# A helical minibinder against a SnoaL-like domain

The target was a SnoaL-like domain-containing protein, and the binding site lay mainly on its β-strands.

Target sequence: MDPKAEAEDIHQRREGKTSKSTAANNKAIVLEAIETLFNKRDYAAAERFWSPNYIQHSAHIAPGRDGLFGLVKSPPDTLNYEHDMIVAEGNLVIVHGRFSGSGAPTSWIAADILVMEEGVLAEHWDDTQDEATSVQSKSGNPMFGSSFPG

Starting binder sequence: EFTREEARELIEEIFELRRKLGKDDKDFIIKLMLAGYLIEEKGKYDISLKEYLKQEIEYLKKQQ

Co-folded model of the target and the binder:
Amino acid sequence: MDPKAEAEDIHQRREGKTSKSTAANNKAIVLEAIETLFNKRDYAAAERFWSPNYIQHSAHIAPGRDGLFGLVKSPPDTLNYEHDMIVAEGNLVIVHGRFSGSGAPTSWIAADILVMEEGVLAEHWDDTQDEATSVQSKSGNPMFGSSFPG
Amino acid sequence: EFTREEARELIEEIFELRRKLGKDDKDFIIKLMLAGYLIEEKGKYDISLKEYLKQEIEYLKKQQ
Repeated sequence: MDPKAEAEDIHQRREGKTSKSTAANNKAIVLEAIETLFNKRDYAAAERFWSPNYIQHSAHIAPGRDGLFGLVKSPPDTLNYEHDMIVAEGNLVIVHGRFSGSGAPTSWIAADILVMEEGVLAEHWDDTQDEATSVQSKSGNPMFGSSFPG
Repeated sequence: EFTREEARELIEEIFELRRKLGKDDKDFIIKLMLAGYLIEEKGKYDISLKEYLKQEIEYLKKQQ
């Protein structure tokens, strides 16, 4: 292999490894942030996972970190989140999961886009749906996990 | 590398184009999740998520 081709090969491998390392790191940060806020409700610890300039696009959440944390404080302490899929590339993270225990009649299945900056959550979009029962489901397949609710 | 600003811009452009076309945005995030899963875990797509988003923008622009 000539020296130029070898140098280009090393450079490409480094970029690929750095991108995958960043993605894996960002997935871990997102999951820890979600666990700390939604499941543990440790607001002081959770604050450091979100940017002070956090931008919210959800129609259901007031702006900034205060809006998000305020939303989480409203439901009963039985609120729980579990994810089943998470993917990332660089600063883009997408996670799919279920919110249960909110006091509402049904759980919610959520898909969330998160944009990261310097290891914190900086921007968020979502879509949520009520979790369908087997009677409600047209496909006959659960929206989350391997079983229908109820 | 897929930077914060680049990711934000691609996502915002897709939602803007979808709004202009009158598309319901409820299923786009799920489609994006599935594409990322296929890229990461299954190897079904030979492109990156960044490239997938760019292709979606091109597709949506052609719908205008």

At the site, a hydrophobic patch including the target's Met85, Val87, Leu92, Ile94, Ile113 and Trp125 was bordered by charged residues. The 64-residue binder laid helices 1 and 2 across this patch, with helix 3 at its edge. All structures and outcomes here were computational predictions, obtained by comparing modelled interfaces, and none was measured.

## The amino terminus and the centre of the site

Given F2L, the first variant was expected to surpass the starting design in binding the target. In the binder's opening loop, Phe2 had rested against the target's Glu89 and Leu92 and hydrogen-bonded through its backbone to Asn91. Leucine lost the Glu89 contact but kept the rest, suggesting that a smaller hydrophobic side chain was enough here. F2L was carried forward.

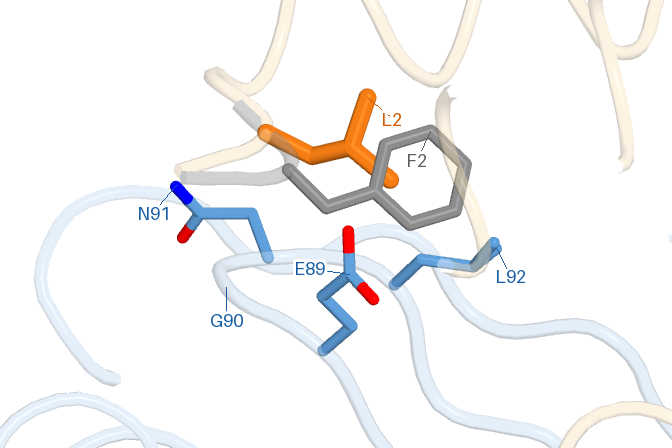
F2L near the target's Glu89, Asn91 and Leu92, with the old side chain gray, the new one orange and target residues blue. In every panel, a dashed line is a polar contact in that particular model; the description keeps to bonds found in a majority of the models.

In the E1D/L2F/R8Y/M33W variant, the predicted interaction was greatly weakened, and the binder could not be placed reliably. Its Arg8 had formed a salt bridge with the target's Glu123, which tyrosine cannot do, and its Met33 had nestled against the target's Met85, Ile94 and His96, where tryptophan may be too large. No single substitution could be blamed.

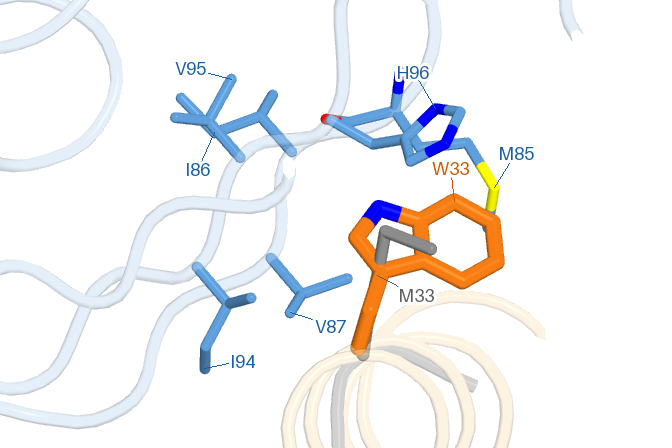
M33W laid onto the earlier pose, near the target's Met85, Ile94 and His96.

The T3H/L32Y/Y37K/S48E variant was predicted to bind far worse, again without a dependable pose. The binder's Leu32 had lain against the target's Ile94 and Ile113, an oily setting that may not suit a tyrosine hydroxyl. The other replaced residues had only grazed the target.

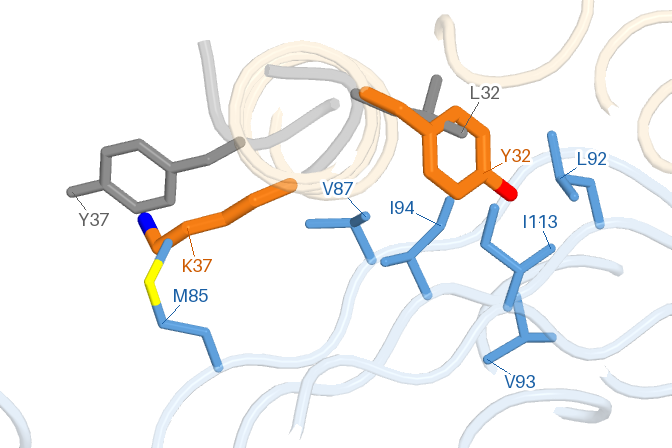
L32Y and Y37K laid onto the earlier pose, near the target's Val87, Ile94 and Ile113.

## Helix 2 across the strands

With G36V/S48T, predicted affinity decreased sharply relative to the best design so far. Gly36 in helix 2 had hardly reached the target's Val87, whereas valine pressed against Val87 and Ala88. Thr48 made no lasting contact. Meanwhile, the binder's Ile11 and Leu32 left the target's Ile113, and its Glu40 lost a salt bridge to the target's Lys27, so a local gain came with losses elsewhere.

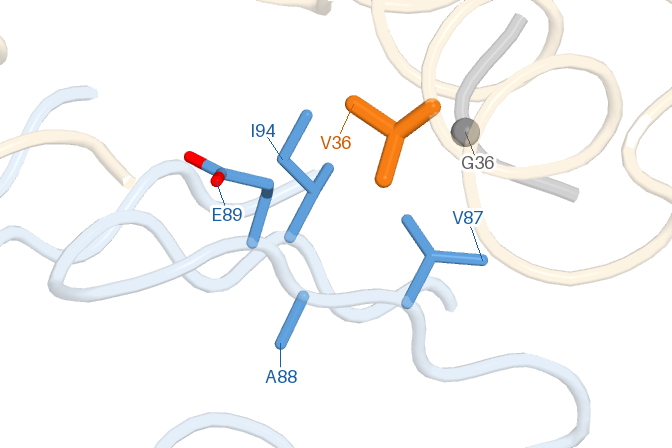
G36V beside the target's Val87 and Ala88.

M33F/I39R pushed predicted binding steeply downward and left the pose uncertain. A rigid ring replaced the flexible methionine facing the target's Met85, Ile94 and His96, while a positive charge replaced Ile39, which had no regular target partner.

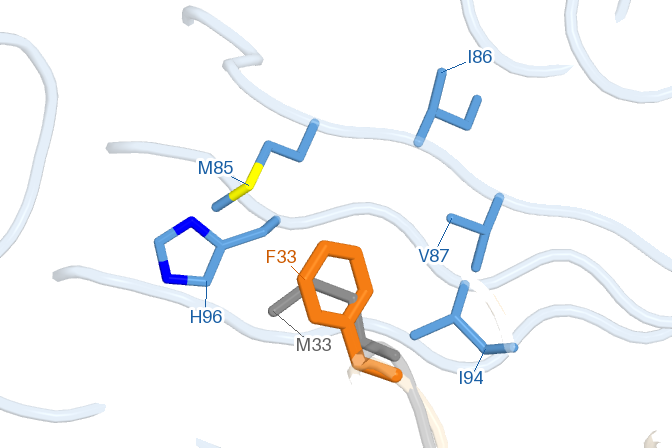
M33F, with the target's Met85, Ile94 and His96.

M33F alone was predicted to be very detrimental to binding. Phenylalanine touched the same target residues as methionine, although the binder's Ile11 lost contact with the target's Ile113. The contacts did not readily explain so large a drop. One inference is that this patch needs a side chain that can bend to fit it.

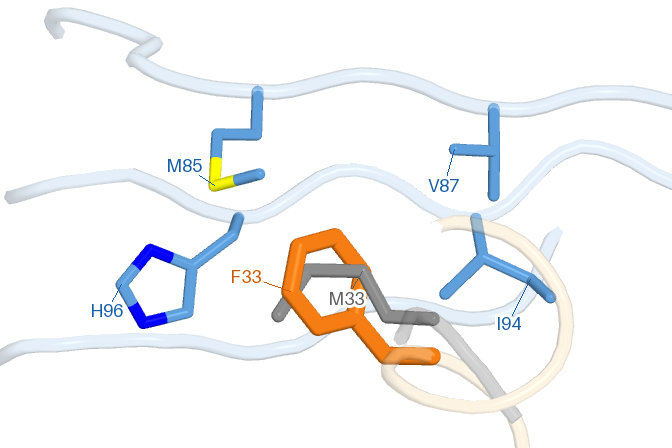
M33F alone, among the target's Met85, Val87, Ile94 and His96.

Given E1M/M33F/K50M/Y52F, the variant was expected to fall far short of the best design so far, and no trustworthy pose emerged. The binder's Glu1 had hydrogen-bonded to the target's Ser19, and its Lys50 had made a backbone hydrogen bond to the target's Glu89. Since M33F was costly by itself, the other substitutions could not be judged.

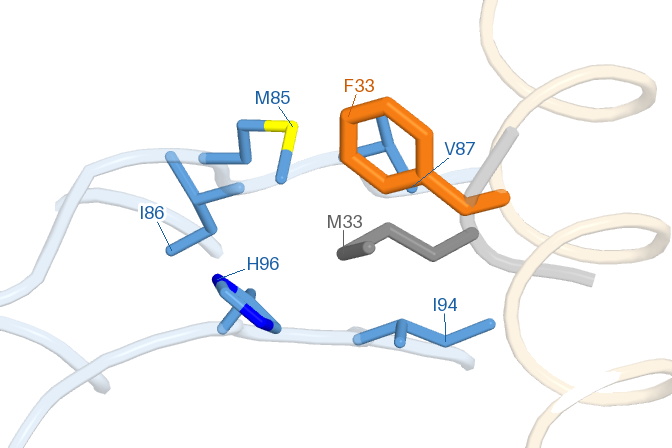
M33F near the target's Met85, Ile86 and His96.

In the R19K/I39R variant, the modelled interaction was weakened. Neither binder position had held a steady contact before. Lys19 still held none, and Arg39 only brushed the target's Glu89, so the contacts offered little explanation.

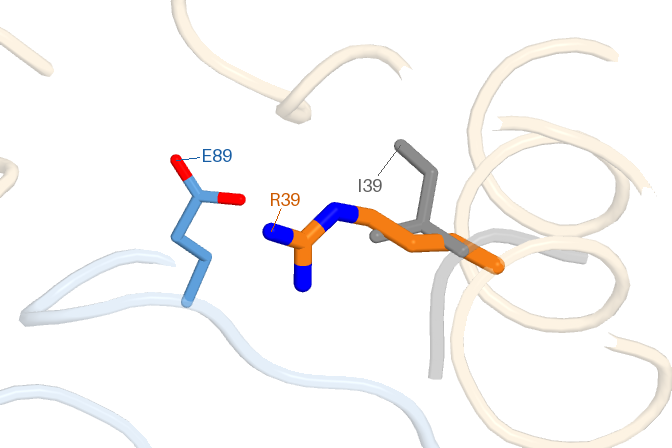
I39R and the target's Glu89.

## Helix 1 and the flanking contacts

The F15M/M33F variant was predicted to bind far worse and had no well-defined placement. Phe15 in helix 1 had covered the target's Ile113 and Trp125. Methionine offers a narrower surface, but the accompanying M33F could have accounted for the decline.

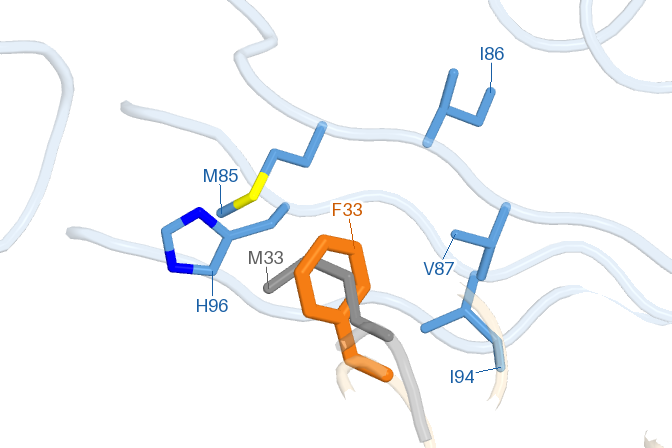
M33F facing the target's Val87, Ile94 and His96.

With R4L/I11D, computed affinity decreased greatly, and the pose became unreliable. The binder's Arg4 had formed salt bridges with the target's Glu117 and Glu123, and its Ile11 had sat against the target's Leu92, Ile113 and Trp125. The pair removed a charge from an acidic region and added one to a hydrophobic region, either of which could be costly.

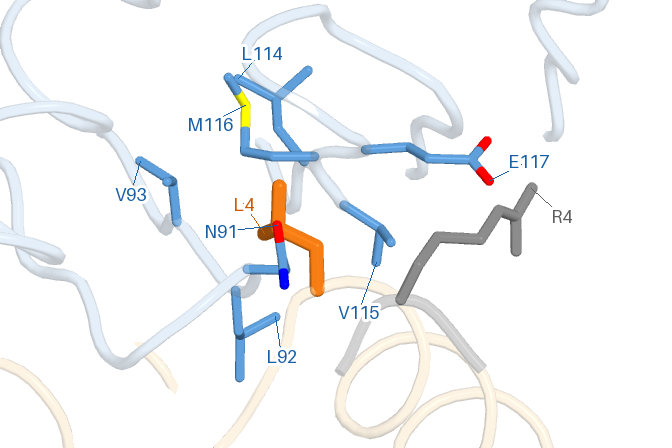
R4L laid onto the earlier pose, near the target's Val115 and Glu117.

E1D/A7K/E41Q/S48W drove predicted binding far downward, with no convincing pose. The binder's small Ala7 had fitted against the target's Val115, perhaps leaving no room for lysine. Tryptophan also added bulk where Ser48 had skimmed the target's Glu89, and these effects could not be separated.

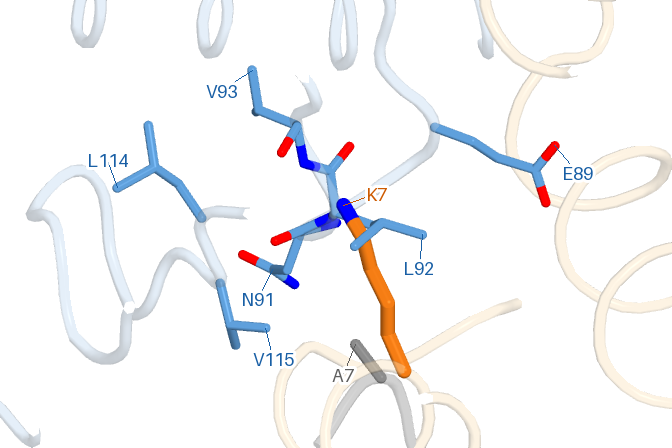
A7K laid onto the earlier pose, near the target's Leu92 and Val115.

G36V alone was predicted to be strongly detrimental relative to the best design so far. Valine again met the target's Val87 and Ala88, and again the binder's Leu32 left Ile113 and its Glu40 left Lys27. S48T was therefore not needed for those losses. In this background, the added bulk may have unseated helix 2.

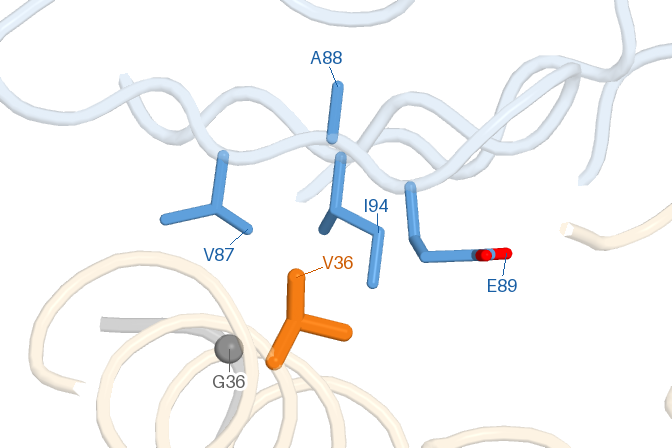
G36V alone, with the target's Val87, Ala88 and Ile94.

Given E1M/T3S/E12K/M33F, the variant was expected to fall well short of the best design so far, and its placement was doubtful. The binder's Glu12 had been near the target's Glu123, so lysine might have relieved a repulsion. Any such benefit was hidden in a variant that also carried M33F.

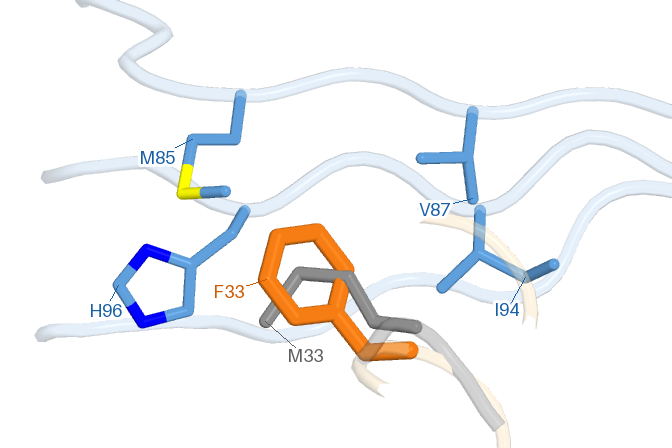
M33F against the target's Met85, Val87 and Ile94.

## The edge around the target's Glu89 and the acidic rim

In the I39R variant, the predicted interaction was weakened. Where isoleucine had made no steady contact, arginine formed a salt bridge with the target's Glu89, so the contacts alone did not explain the decline. In general, exposed ion pairs can yield little, because both partners must give up water and mobility.

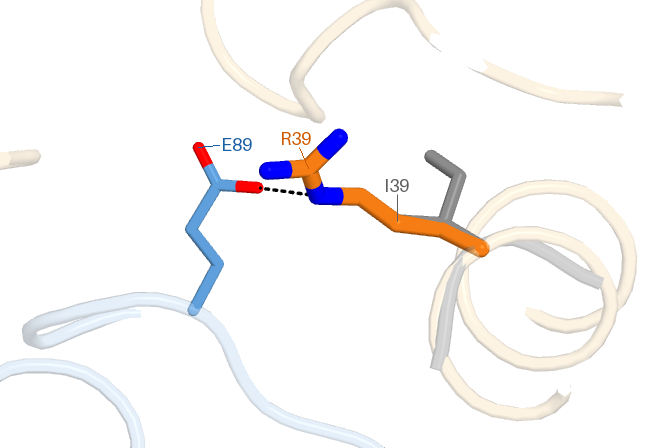
I39R alone, with the target's Glu89.

The I14G/F15M/D24G/G36V variant was predicted to bind better. The binder shifted on the target, and Val36 met the target's Val87, Ala88 and Glu89. The binder's Met15 kept the contact with Trp125 but not Ile113, and positions 14 and 24 made no steady contact before or after. Its Arg4 gained hydrogen bonds to the backbone of the target's Asn53 and Ala122, and its Arg8 reached Trp125, while its Leu2 and Ile11 left Leu92.

Because G36V had been costly alone, the accompanying substitutions presumably allowed a pose that accommodated valine. None could be credited individually, and all four were carried forward.

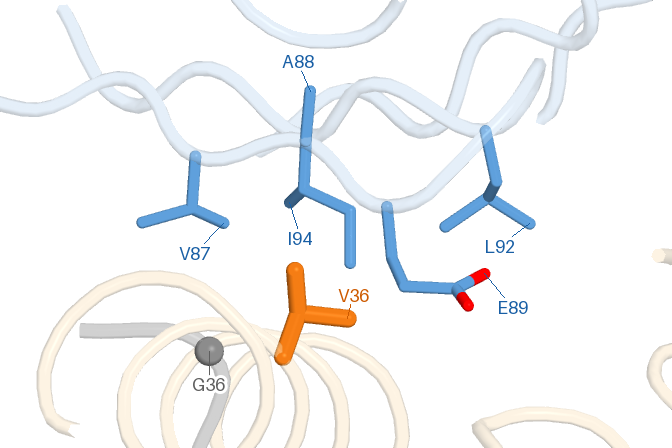
G36V near the target's Val87, Ala88 and Glu89.

With I30K/L34E/E41I/L49P, predicted affinity decreased greatly, and the binder had no secure pose. Its Glu41 had by now formed a salt bridge with the target's Lys27, which isoleucine cannot make. Its Leu49 had leaned on the target's Glu89 and Leu92, and proline could have disturbed that contact or helix 3. The new charges at positions 30 and 34 may also have contributed.

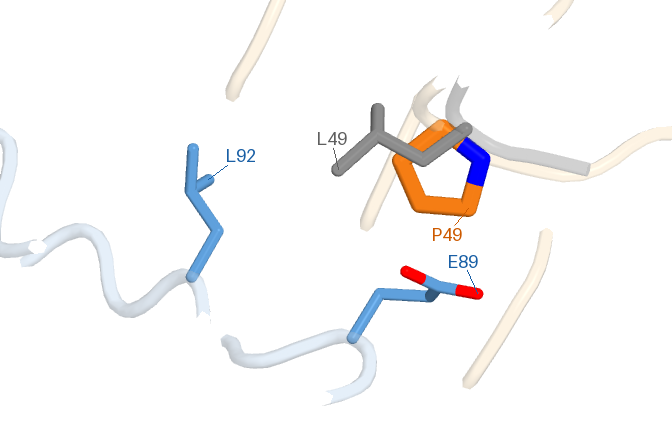
L49P laid onto the earlier pose, near the target's Glu89 and Leu92.

R4Y/R8Y sent predicted binding sharply downward and left the placement unresolved. The binder's Arg4 had paired with the target's Glu117 and Glu123, and its Arg8 with Glu123 while lying against Trp125. Tyrosine can pack and hydrogen-bond but has no positive charge, which this acidic rim probably requires.

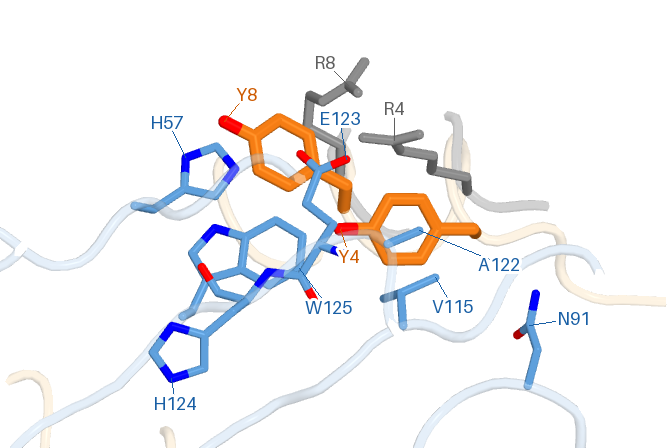
R4Y and R8Y laid onto the earlier pose, near the target's Val115, Glu123 and Trp125.

R18F/I39R was predicted to benefit binding. Position 18 had no steady target contact with either side chain, while Arg39 turned a glancing contact with the target's Glu89 into a salt bridge. The binder's Glu40 moved away from that like charge and paired with the target's Lys27, and its Tyr37 gained contact with Met85. Since I39R had been unfavorable earlier, the gain may have depended on the shifted pose, on R18F, or on both. Both substitutions were carried forward.

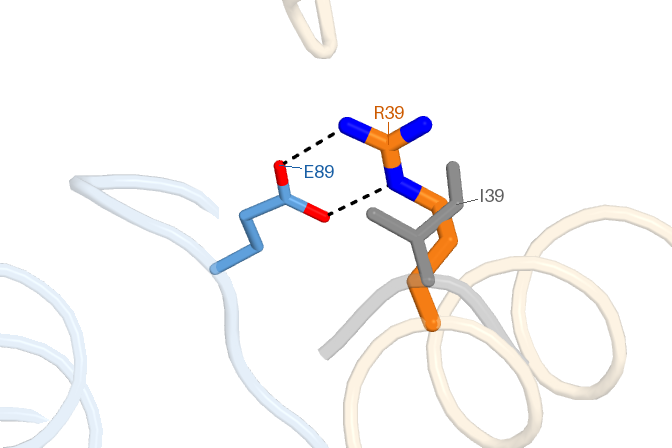
I39R beside the target's Glu89.

Given E1L/L2Y/E12Y/V36I, the variant was expected to fall short of the best design so far. Each new side chain added packing against the target: Leu1 on Gly90 and Asn91, Tyr2 on Leu92, Tyr12 on Trp125, and Ile36 on Glu89 and Ile94. However, the binder's Arg4, Arg8 and Asp25 lost their contacts with the target's Val115, His57 and Asp127, respectively. The larger residues may together have loosened the fit.

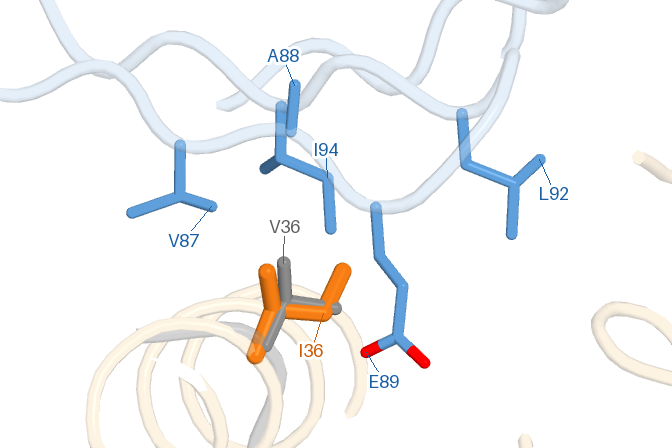
V36I among the target's Val87, Ala88, Glu89 and Ile94.

## The interface as a whole

The best design overall carried F2L/I14G/F15M/R18F/D24G/G36V/I39R. It was predicted to bind far better than the starting design, with a confidently modelled interface.

Final binder sequence: ELTREEARELIEEGMELFRKLGKGDKDFIIKLMLAVYLREEKGKYDISLKEYLKQEIEYLKKQQ

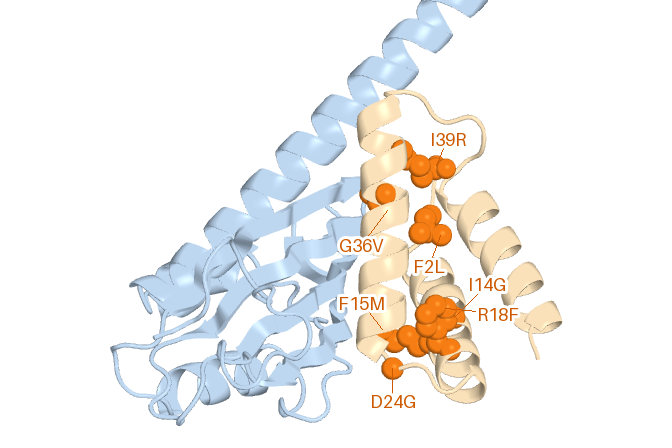
The final complex, with the target pale blue, the binder pale orange and side chains that differ from the start shown as orange spheres.

The predictions favored a closely fitted hydrophobic centre. The binder's Met33 lay over the target's Met85, Val87, Ile94 and His96, flanked by aliphatic Ile29 on Ala111 and Ile113, and Leu32 on Leu92 and Ile94. In helix 1, small Ala7 fitted against the target's Val115, while Ile11 and Met15 covered Trp125. Leucine was preferred to phenylalanine at binder position 2.

Around that centre, the predictions favored complementary charges: binder Arg4 and Arg8 toward the target's Glu117 and Glu123, and binder Glu40 toward its Lys27. The binder's Val36 and Arg39 suited the target's Val87–Glu89 edge only in combination with other substitutions.

The clearest thing to avoid was an aromatic ring at binder position 33, followed by loss of the helix 1 arginines. Evidence from combined substitutions also argued, less firmly, against charged or polar groups at positions 7, 11 and 32. Added contacts were a poor guide to predicted binding when they came at the expense of the existing fit.